The site on this target, a RanBP2-type domain-containing protein from Fusarium, poses a problem of mixed chemistry. Its strands and loops place acidic, basic and hydrophobic side chains close together, and a binder must accommodate them all with one surface. The binder here is a nanobody, whose three binding loops are CDR1, CDR2 and CDR3.

Target sequence: MAEKKPAPTIKVRDNLLYWKCNQTLQDNSTCGSFNEIKFNQCKDCKSRRGVGDDGTDAYGTKIAKLVSVNNTKGEELWQYNTEE

Starting nanobody: QVQLQESGGGLVQAGGSLRLSCAVSGIDSGIGPMYWYRQAPGKQRELVAIIGRLGSTFYADSAKGRFTISRDNTKNTVYLQMDNLKPEDTAVYYCNADYLGGSYWGQGTQVTVSS

Here is the predicted structure of the unmutated complex.
């Protein structure tokens, strides 16, 4: 039986330390800024983090993807690559 | 076709410095984030540094305080200034860039640090 990714969760794990901004800029390039997880606005392009942005550990390794944002509740769902 | 070409590698004594460059050609839009990786023989490739399109940087612990990544968007070029080099920095250094949803790699440049 192949291992499955865990269900999306609002939990920010201890090793989810940064997020990479994948906003497409006006020149069609990707922003690519790494931002501390506690800030939800990209320090470079000023976009709020959104669906499709990557979560990374201290080493810059992608460990999660932001898959849903509930603006009414302020909740973000992260899809982690592996179980804890 | 998108091509990445590294240069600036070579042999240097411990404590010395080198500046790596990576020029991107074959593009007609802006380059996204650019990366430096390195791979020593028998080891897995590891991230060294990242620079975002708008200039923010991220460094692996092994690079902090000694290496500086920078980019010149008018030349579509990324640089890695490496100071206080140690034998442990010996590796092939690879340039990588995100462009239009794809990921592109150079062929690498050898850095050798002798004691």
């Amino acid at each position: 039986m192949a291992e499955k990714k865990p269900a999306p969760t609002i939990k920010v794990r201890d090793n989810l330390l940064y997020w990479k901004c994948n906003q497409t800029l006006q020149d069609n390039s990707t922003c690519g800024s790494f931002n501390e997880i506690k800030f939800n606005q990209c320090k470079d392009c000023k976009s709020r983090r959104g669906v499709g942005d990557d979560g990374t550990d201290a080493y810059g390794t992608k460990i999660a993807k932001l898959v849903s944002v509930n603006n009414t509740k302020g909740e973000e769902l992260w899809q982690y690559n592996t179980e804890e | 076709q998108v091509q990445l070409q590294e240069s600036g590698g070579g042999l240097v004594q411990a404590g010395g410095s080198l500046r790596l460059s990576c020029a991107v050609s074959g593009i007609d839009s802006g380059i996204g984030p650019m990366y430096w990786y390195r791979q020593a023989p028998g080891k897995q490739r590891e991230l060294v540094a990242i620079i975002g399109r708008l200039g923010s940087t991220f460094y692996a612990d092994s690079a902090k305080g000694r290496f500086t990544i920078s980019r010149d968007n008018t030349k579509n070029t990324v640089y890695l200034q490496m100071d206080n080099l140690k034998p442990e920095d010996t590796a092939v250094y690879y340039c990588n860039a995100d462009y239009l949803g794809g990921s592109y790699w150079g062929q690498g440049t050898q850095v050798t640090v002798s004691s």

Residues are numbered sequentially along each chain, not by an antibody scheme. All structures and binding outcomes are computer predictions, not measurements. Each mutant makes one replacement in the running best, which is initially the starting nanobody.

## Glycine 52 to serine

The first mutant changes glycine 52 to serine in CDR2, where the glycine only grazes the target's Cys31 and Gly32. If tested, it is predicted to come out ahead of the starting design, and it becomes the running best. The serine packs against the target's Gly32 and Ser33 and hydrogen bonds to its Asp44, although the backbone of the nanobody's Ser56 loses its own bond to Asp44. A small side chain probably fills space that glycine leaves empty.

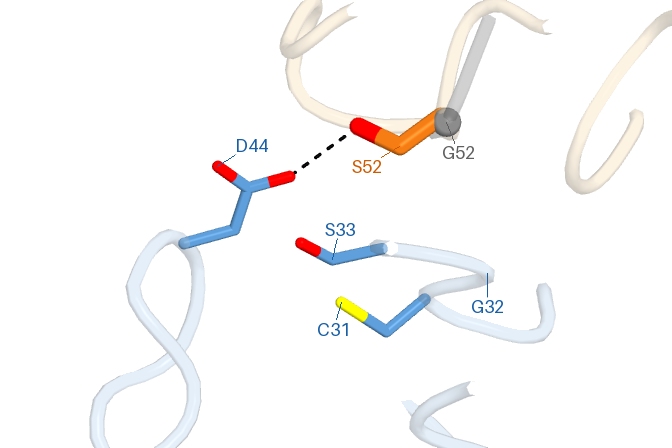
Glycine 52 to serine, with the old residue in gray, the new one in orange and the target's Cys31, Gly32, Ser33 and Asp44 in blue. Dashes in these pictures mark polar contacts in a single prediction; the text goes by what most predictions agree on, which may be fewer bonds.

## Serine 56 to alanine

Serine 56, also in CDR2, hydrogen bonds to the target's Ser33 and Asp44. Should alanine be adopted here, the target is expected to be held far more weakly, so serine stays. Alanine still rests against Asp44 but has no hydroxyl, and the loss of both hydrogen bonds is the likely cost.

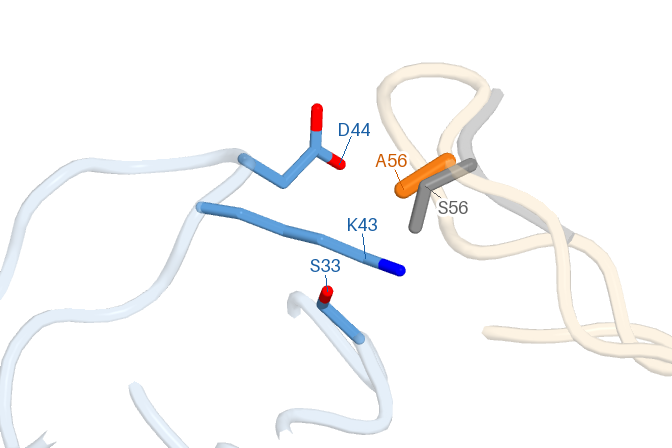
Serine 56 to alanine, beside the target's Ser33, Lys43 and Asp44.

## Isoleucine 31 to phenylalanine

This mutant changes isoleucine 31 to phenylalanine at a CDR1 position that just brushes the target's Ser29. The modelled interaction suffers, and the replacement is dropped. Phenylalanine makes the same marginal contact, so the contacts do not explain the loss.

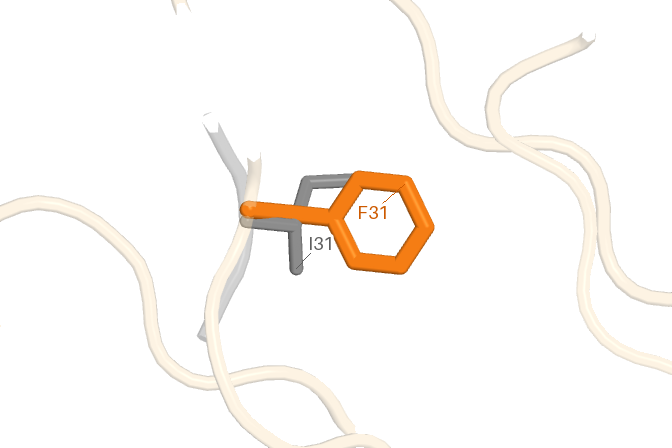
Isoleucine 31 to phenylalanine, with no target residue near enough to be drawn.

## Serine 52 to alanine

Serine 52 lies against the target's Gly32 and Ser33 and hydrogen bonds to its Asp44. With alanine in its place, predicted binding is better than that of the running best, and Ala52 is carried forward. The methyl group keeps the packing and gives up the hydrogen bond, while the nanobody's Ser56 regains its backbone bond to Asp44. This suggests that the value of Ser52 lies in its small bulk, and that its hydroxyl competes with a neighbor for the same partner.

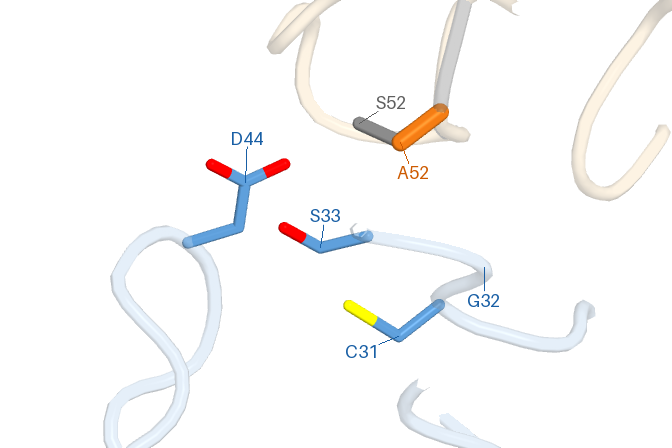
Serine 52 to alanine, near the target's Cys31, Gly32, Ser33 and Asp44.

## Proline 33 to leucine

Proline 33 of CDR1 sits on the target's Thr30 and Gly32. The leucine mutant's computed affinity sinks far below the running best, and proline is retained. Leucine reaches the target's Lys20, Gly32 and Phe34, and the nanobody's Gly30 gains a backbone hydrogen bond with the target's Asp27. However, the nanobody loses the Tyr35 hydrogen bond and Asp98 salt bridge to Lys20, as well as the Arg53 bond to the target's Ser29. The larger side chain appears to crowd the lysine away from its polar partners.

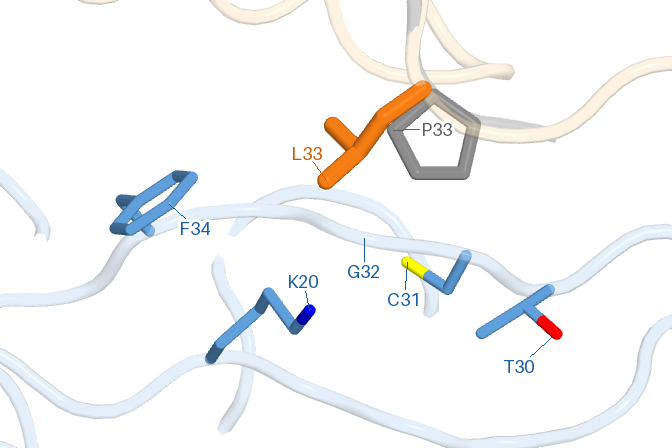
Proline 33 to leucine, among the target's Lys20, Thr30, Cys31, Gly32 and Phe34.

## Arginine 53 to lysine

Arginine 53 of CDR2 packs along the target's Leu25, Ser29 and Cys31, forms a salt bridge with Asp27, and hydrogen bonds to Ser29 and, backbone to backbone, to Cys31. After replacement by lysine, the binder is predicted to show roughly equal affinity, and the running best keeps arginine. Lysine preserves everything except the Ser29 hydrogen bond. Either long, positive side chain seems to serve.

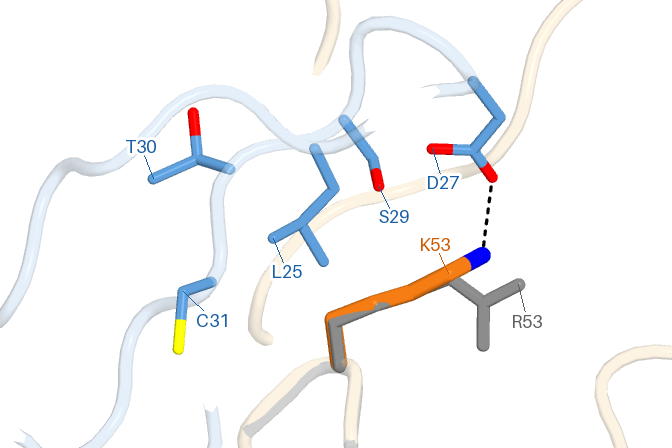
Arginine 53 to lysine, with the target's Leu25, Asp27, Ser29, Thr30 and Cys31.

## Serine 56 to asparagine

Serine 56 now bonds to the target's Ser33 and Asp44 through its side chain, and to Asp44 through its backbone. If asparagine is tested here, it is expected to finish far behind the running best, which is unchanged. Asparagine keeps the Ser33 and backbone bonds, touches the target's Lys43 and bonds to the backbone of its Phe34, but loses the side-chain bond to Asp44. Polarity alone is apparently not enough without the short reach of serine.

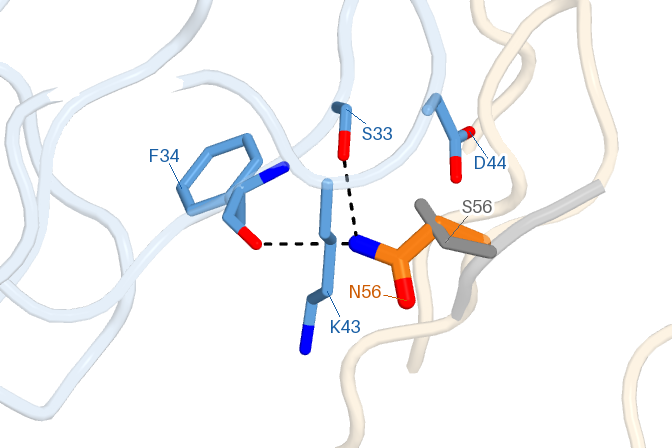
Serine 56 to asparagine, near the target's Ser33, Phe34, Lys43 and Asp44.

## Aspartate 98 to glutamate

Aspartate 98 of CDR3 forms a salt bridge with the target's Lys20. Should glutamate be adopted, the target is predicted to be held more tightly, and this mutant becomes the running best. The salt bridge persists, while the nanobody's Tyr35 loses its hydrogen bond to Lys20. The contacts alone do not account for the gain, though the extra methylene may let the charges meet at a better angle.

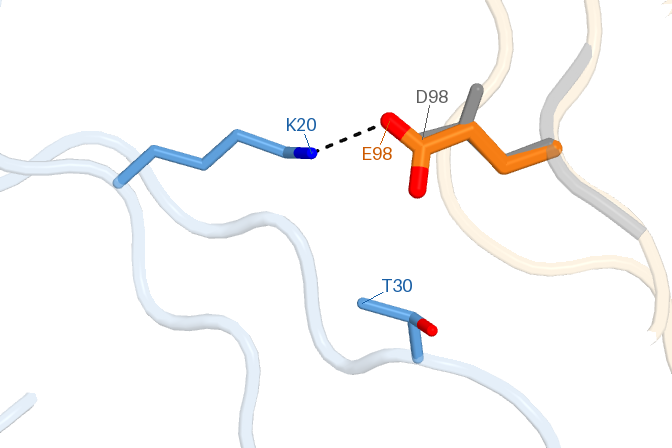
Aspartate 98 to glutamate, with the target's Lys20 and Thr30.

## Arginine 53 to aspartate

In the running best, Arg53 retains its packing, its salt bridge with the target's Asp27 and its backbone bond to Cys31, though it no longer hydrogen bonds to Ser29. With aspartate here, the computed interaction suffers, so arginine remains. Aspartate keeps the backbone bond, contacts the target's Leu25 and Cys31 and bonds to Ser29, but it puts a negative charge near Asp27. Exchanging attraction for repulsion probably outweighs the new hydrogen bond.

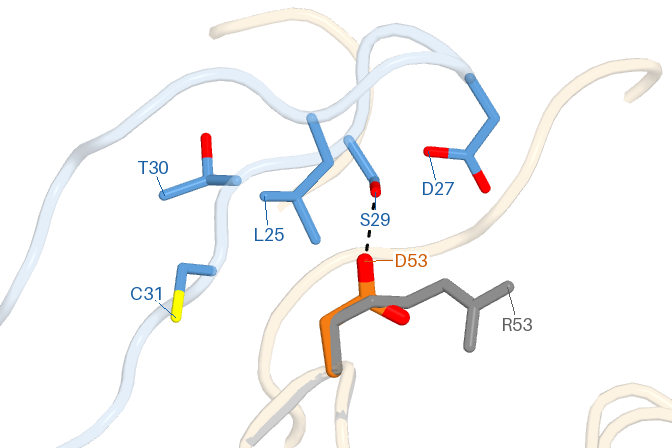
Arginine 53 to aspartate, beside the target's Leu25, Asp27, Ser29, Thr30 and Cys31.

## Leucine 54 to phenylalanine

Leucine 54 of CDR2 nestles against the target's Leu25, Asp44 and Cys45. Modelled binding with phenylalanine is worse than that of the running best, and leucine is kept. The ring touches Leu25 and Asp44 but loses Cys45. Both residues are hydrophobic, so the difference is probably shape, with a flat ring fitting less well than a branched chain.

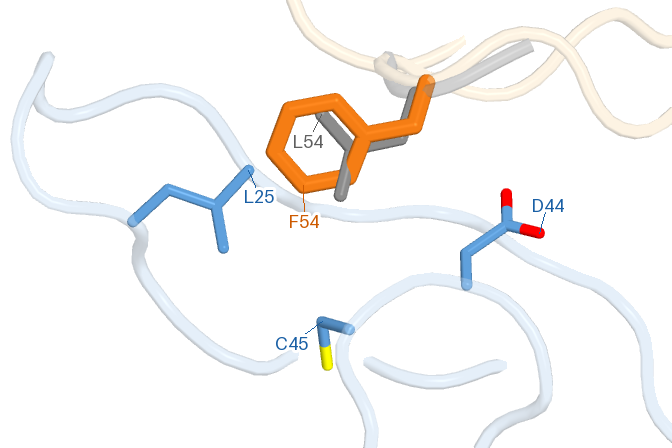
Leucine 54 to phenylalanine, against the target's Leu25, Asp44 and Cys45.

## Leucine 100 to glycine

Leucine 100 of CDR3 makes only glancing contact with the target's Asn28. The glycine mutant's predicted affinity stays about level with the running best, and the replacement is not carried forward. Glycine has no consistent contact with the target, which suggests that this side chain adds little to the interface.

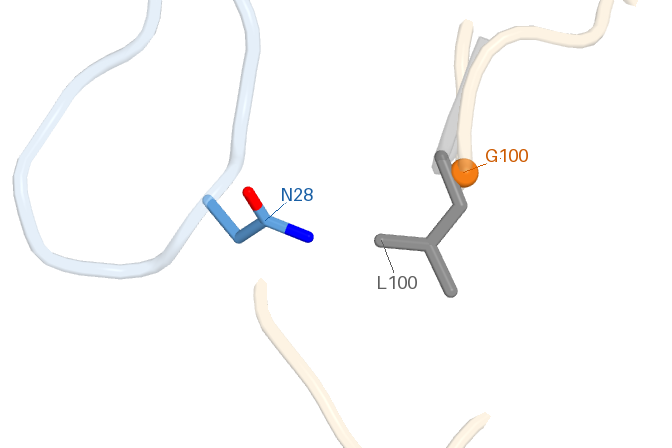
Leucine 100 to glycine, near the target's Asn28.

## Alanine 52 to proline

Alanine 52 packs against the target's Gly32 and Ser33. After replacement by proline, the binder is expected to lose affinity, and alanine stays. Proline covers the same residues, but the nanobody's Ser56 loses its bond to Ser33 and comes to touch the target's Lys43. The rigid ring may distort the loop enough to misplace that serine.

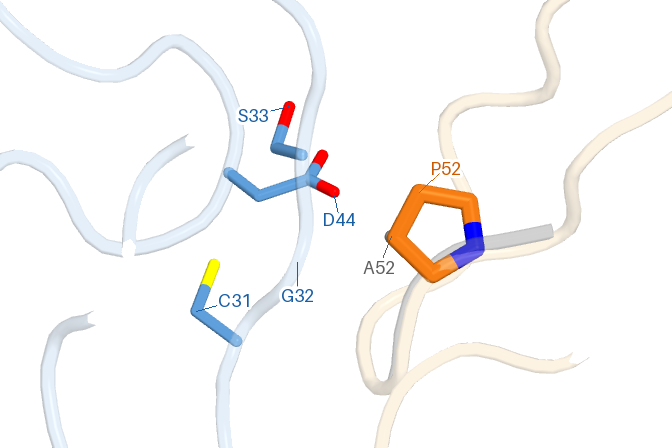
Alanine 52 to proline, with the target's Cys31, Gly32, Ser33 and Asp44.

## Serine 56 to leucine

This mutant changes serine 56 to leucine, replacing the hydroxyl that bonds to the target's Ser33 and Asp44. If tested, it is predicted to come out far behind the running best, and it is set aside. Leucine packs against the target's Lys43 and Asp44 and keeps the backbone bond to Asp44, which also gains bonds from the backbones of the nanobody's Leu54 and Gly55. Yet both hydroxyl bonds vanish, and the nanobody's Ala52 and Phe58 lose contact with the target's Gly32 and Gly60, respectively. The loop seems to shift around a bulky group that cannot satisfy this polar spot.

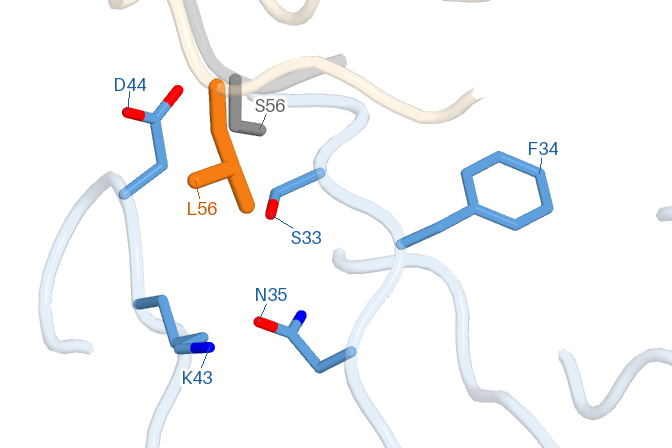
Serine 56 to leucine, among the target's Ser33, Phe34, Asn35, Lys43 and Asp44.

## Leucine 54 to aspartate

Here the replacement is leucine 54 to aspartate, at the position that touches the target's Leu25, Asp44 and Cys45. Should it be adopted, the target is expected to be held far more weakly, so the running best stands. The mutant yields no reliable bound structure from which to read contacts. Plausibly, a carboxylate both forfeits hydrophobic packing and repels Asp44.

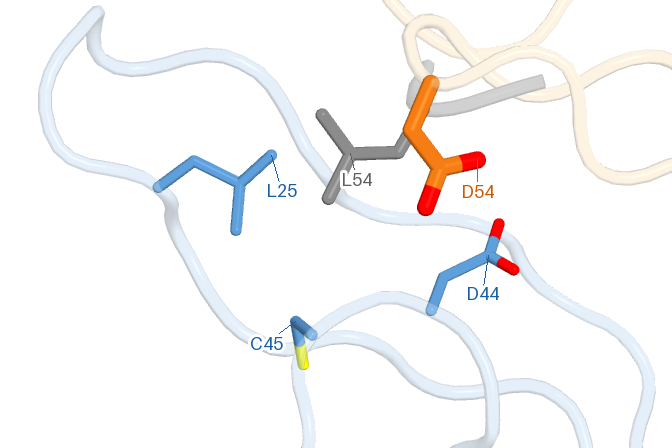
Leucine 54 to aspartate, overlaid on the earlier design's pose beside the target's Leu25, Asp44 and Cys45.

## Arginine 53 to asparagine

Changing arginine 53 to asparagine puts a neutral amide in place of the partner of the target's Asp27. The predicted interaction suffers, and arginine is retained. Asparagine keeps the backbone bond to the target's Cys31, packs against Leu25 and Cys31, and hydrogen bonds to Ser29 and the Thr30 backbone, but makes no salt bridge. Taken with lysine and aspartate, this suggests that a long, positive side chain is worth more here than extra hydrogen bonds.

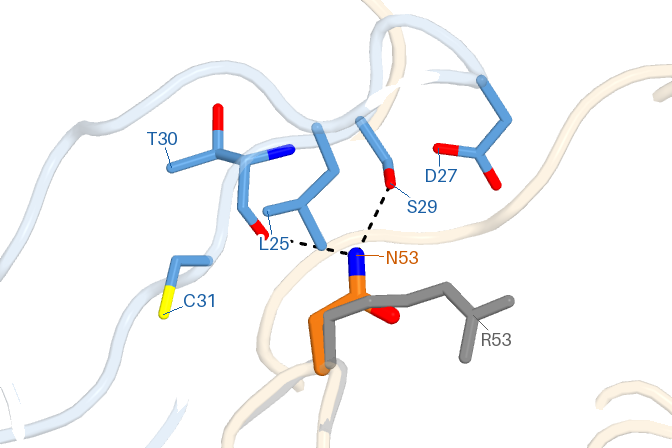
Arginine 53 to asparagine, near the target's Leu25, Asp27, Ser29, Thr30 and Cys31.

## Alanine 52 to tryptophan

This mutant changes alanine 52 to tryptophan, where the methyl group meets the target's Gly32 and Ser33. Computed binding is far worse than that of the running best, and alanine remains. The complex cannot be modelled with confidence, but the likely explanation is that an indole ring is too large for a space that suits alanine.

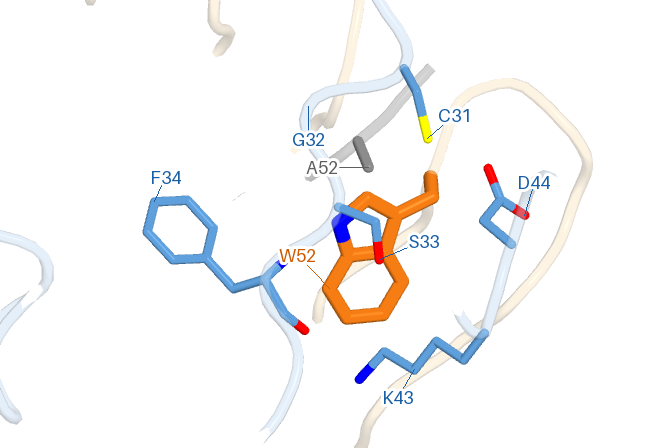
Alanine 52 to tryptophan, with the target's Cys31, Gly32, Ser33, Phe34, Lys43 and Asp44.

## What the target wants

The best design overall carries two replacements, glycine 52 to alanine and aspartate 98 to glutamate. Its interface is modelled with confidence, and it is predicted to bind far better than the starting nanobody.

Final nanobody: QVQLQESGGGLVQAGGSLRLSCAVSGIDSGIGPMYWYRQAPGKQRELVAIIARLGSTFYADSAKGRFTISRDNTKNTVYLQMDNLKPEDTAVYYCNAEYLGGSYWGQGTQVTVSS

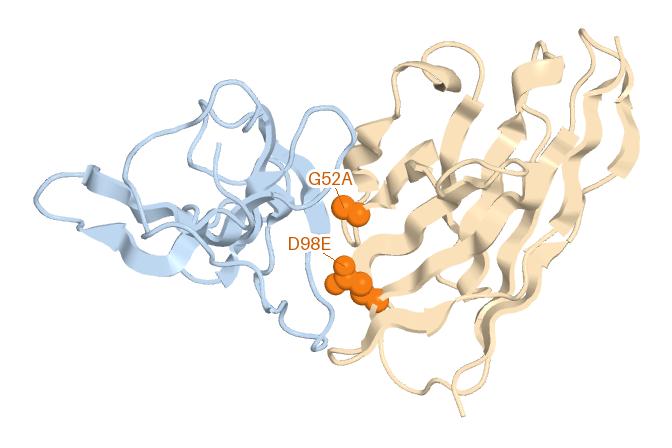
The final complex, with the target in pale blue, the nanobody in pale orange and the side chains that differ from the start as orange spheres.

The predictions favor an interface carried mainly by CDR2. Position 52 does best with a small alanine against the target's Gly32 and Ser33, and position 53 with arginine or lysine facing its Asp27. Position 54 favors a branched, hydrophobic leucine against the target's Leu25 and Cys45, and position 56 a serine bonding to its Ser33 and Asp44. The nanobody's Ile50 and Phe58 pack against the target's Phe34, and Phe58 also against its Tyr18 and Gly60, though neither position is varied here. Outside CDR2, the predictions favor a compact proline at 33 and a glutamate at 98 to pair with the target's Lys20, while the side chain at 100 matters little.

They disfavor acidic residues at 53 and 54, near the target's own aspartates, along with extra bulk at 33, 52 and 54, phenylalanine at 31, and every replacement tried for Ser56. At this site, a new contact appears to be worth little if it displaces a well-placed hydrogen bond or salt bridge.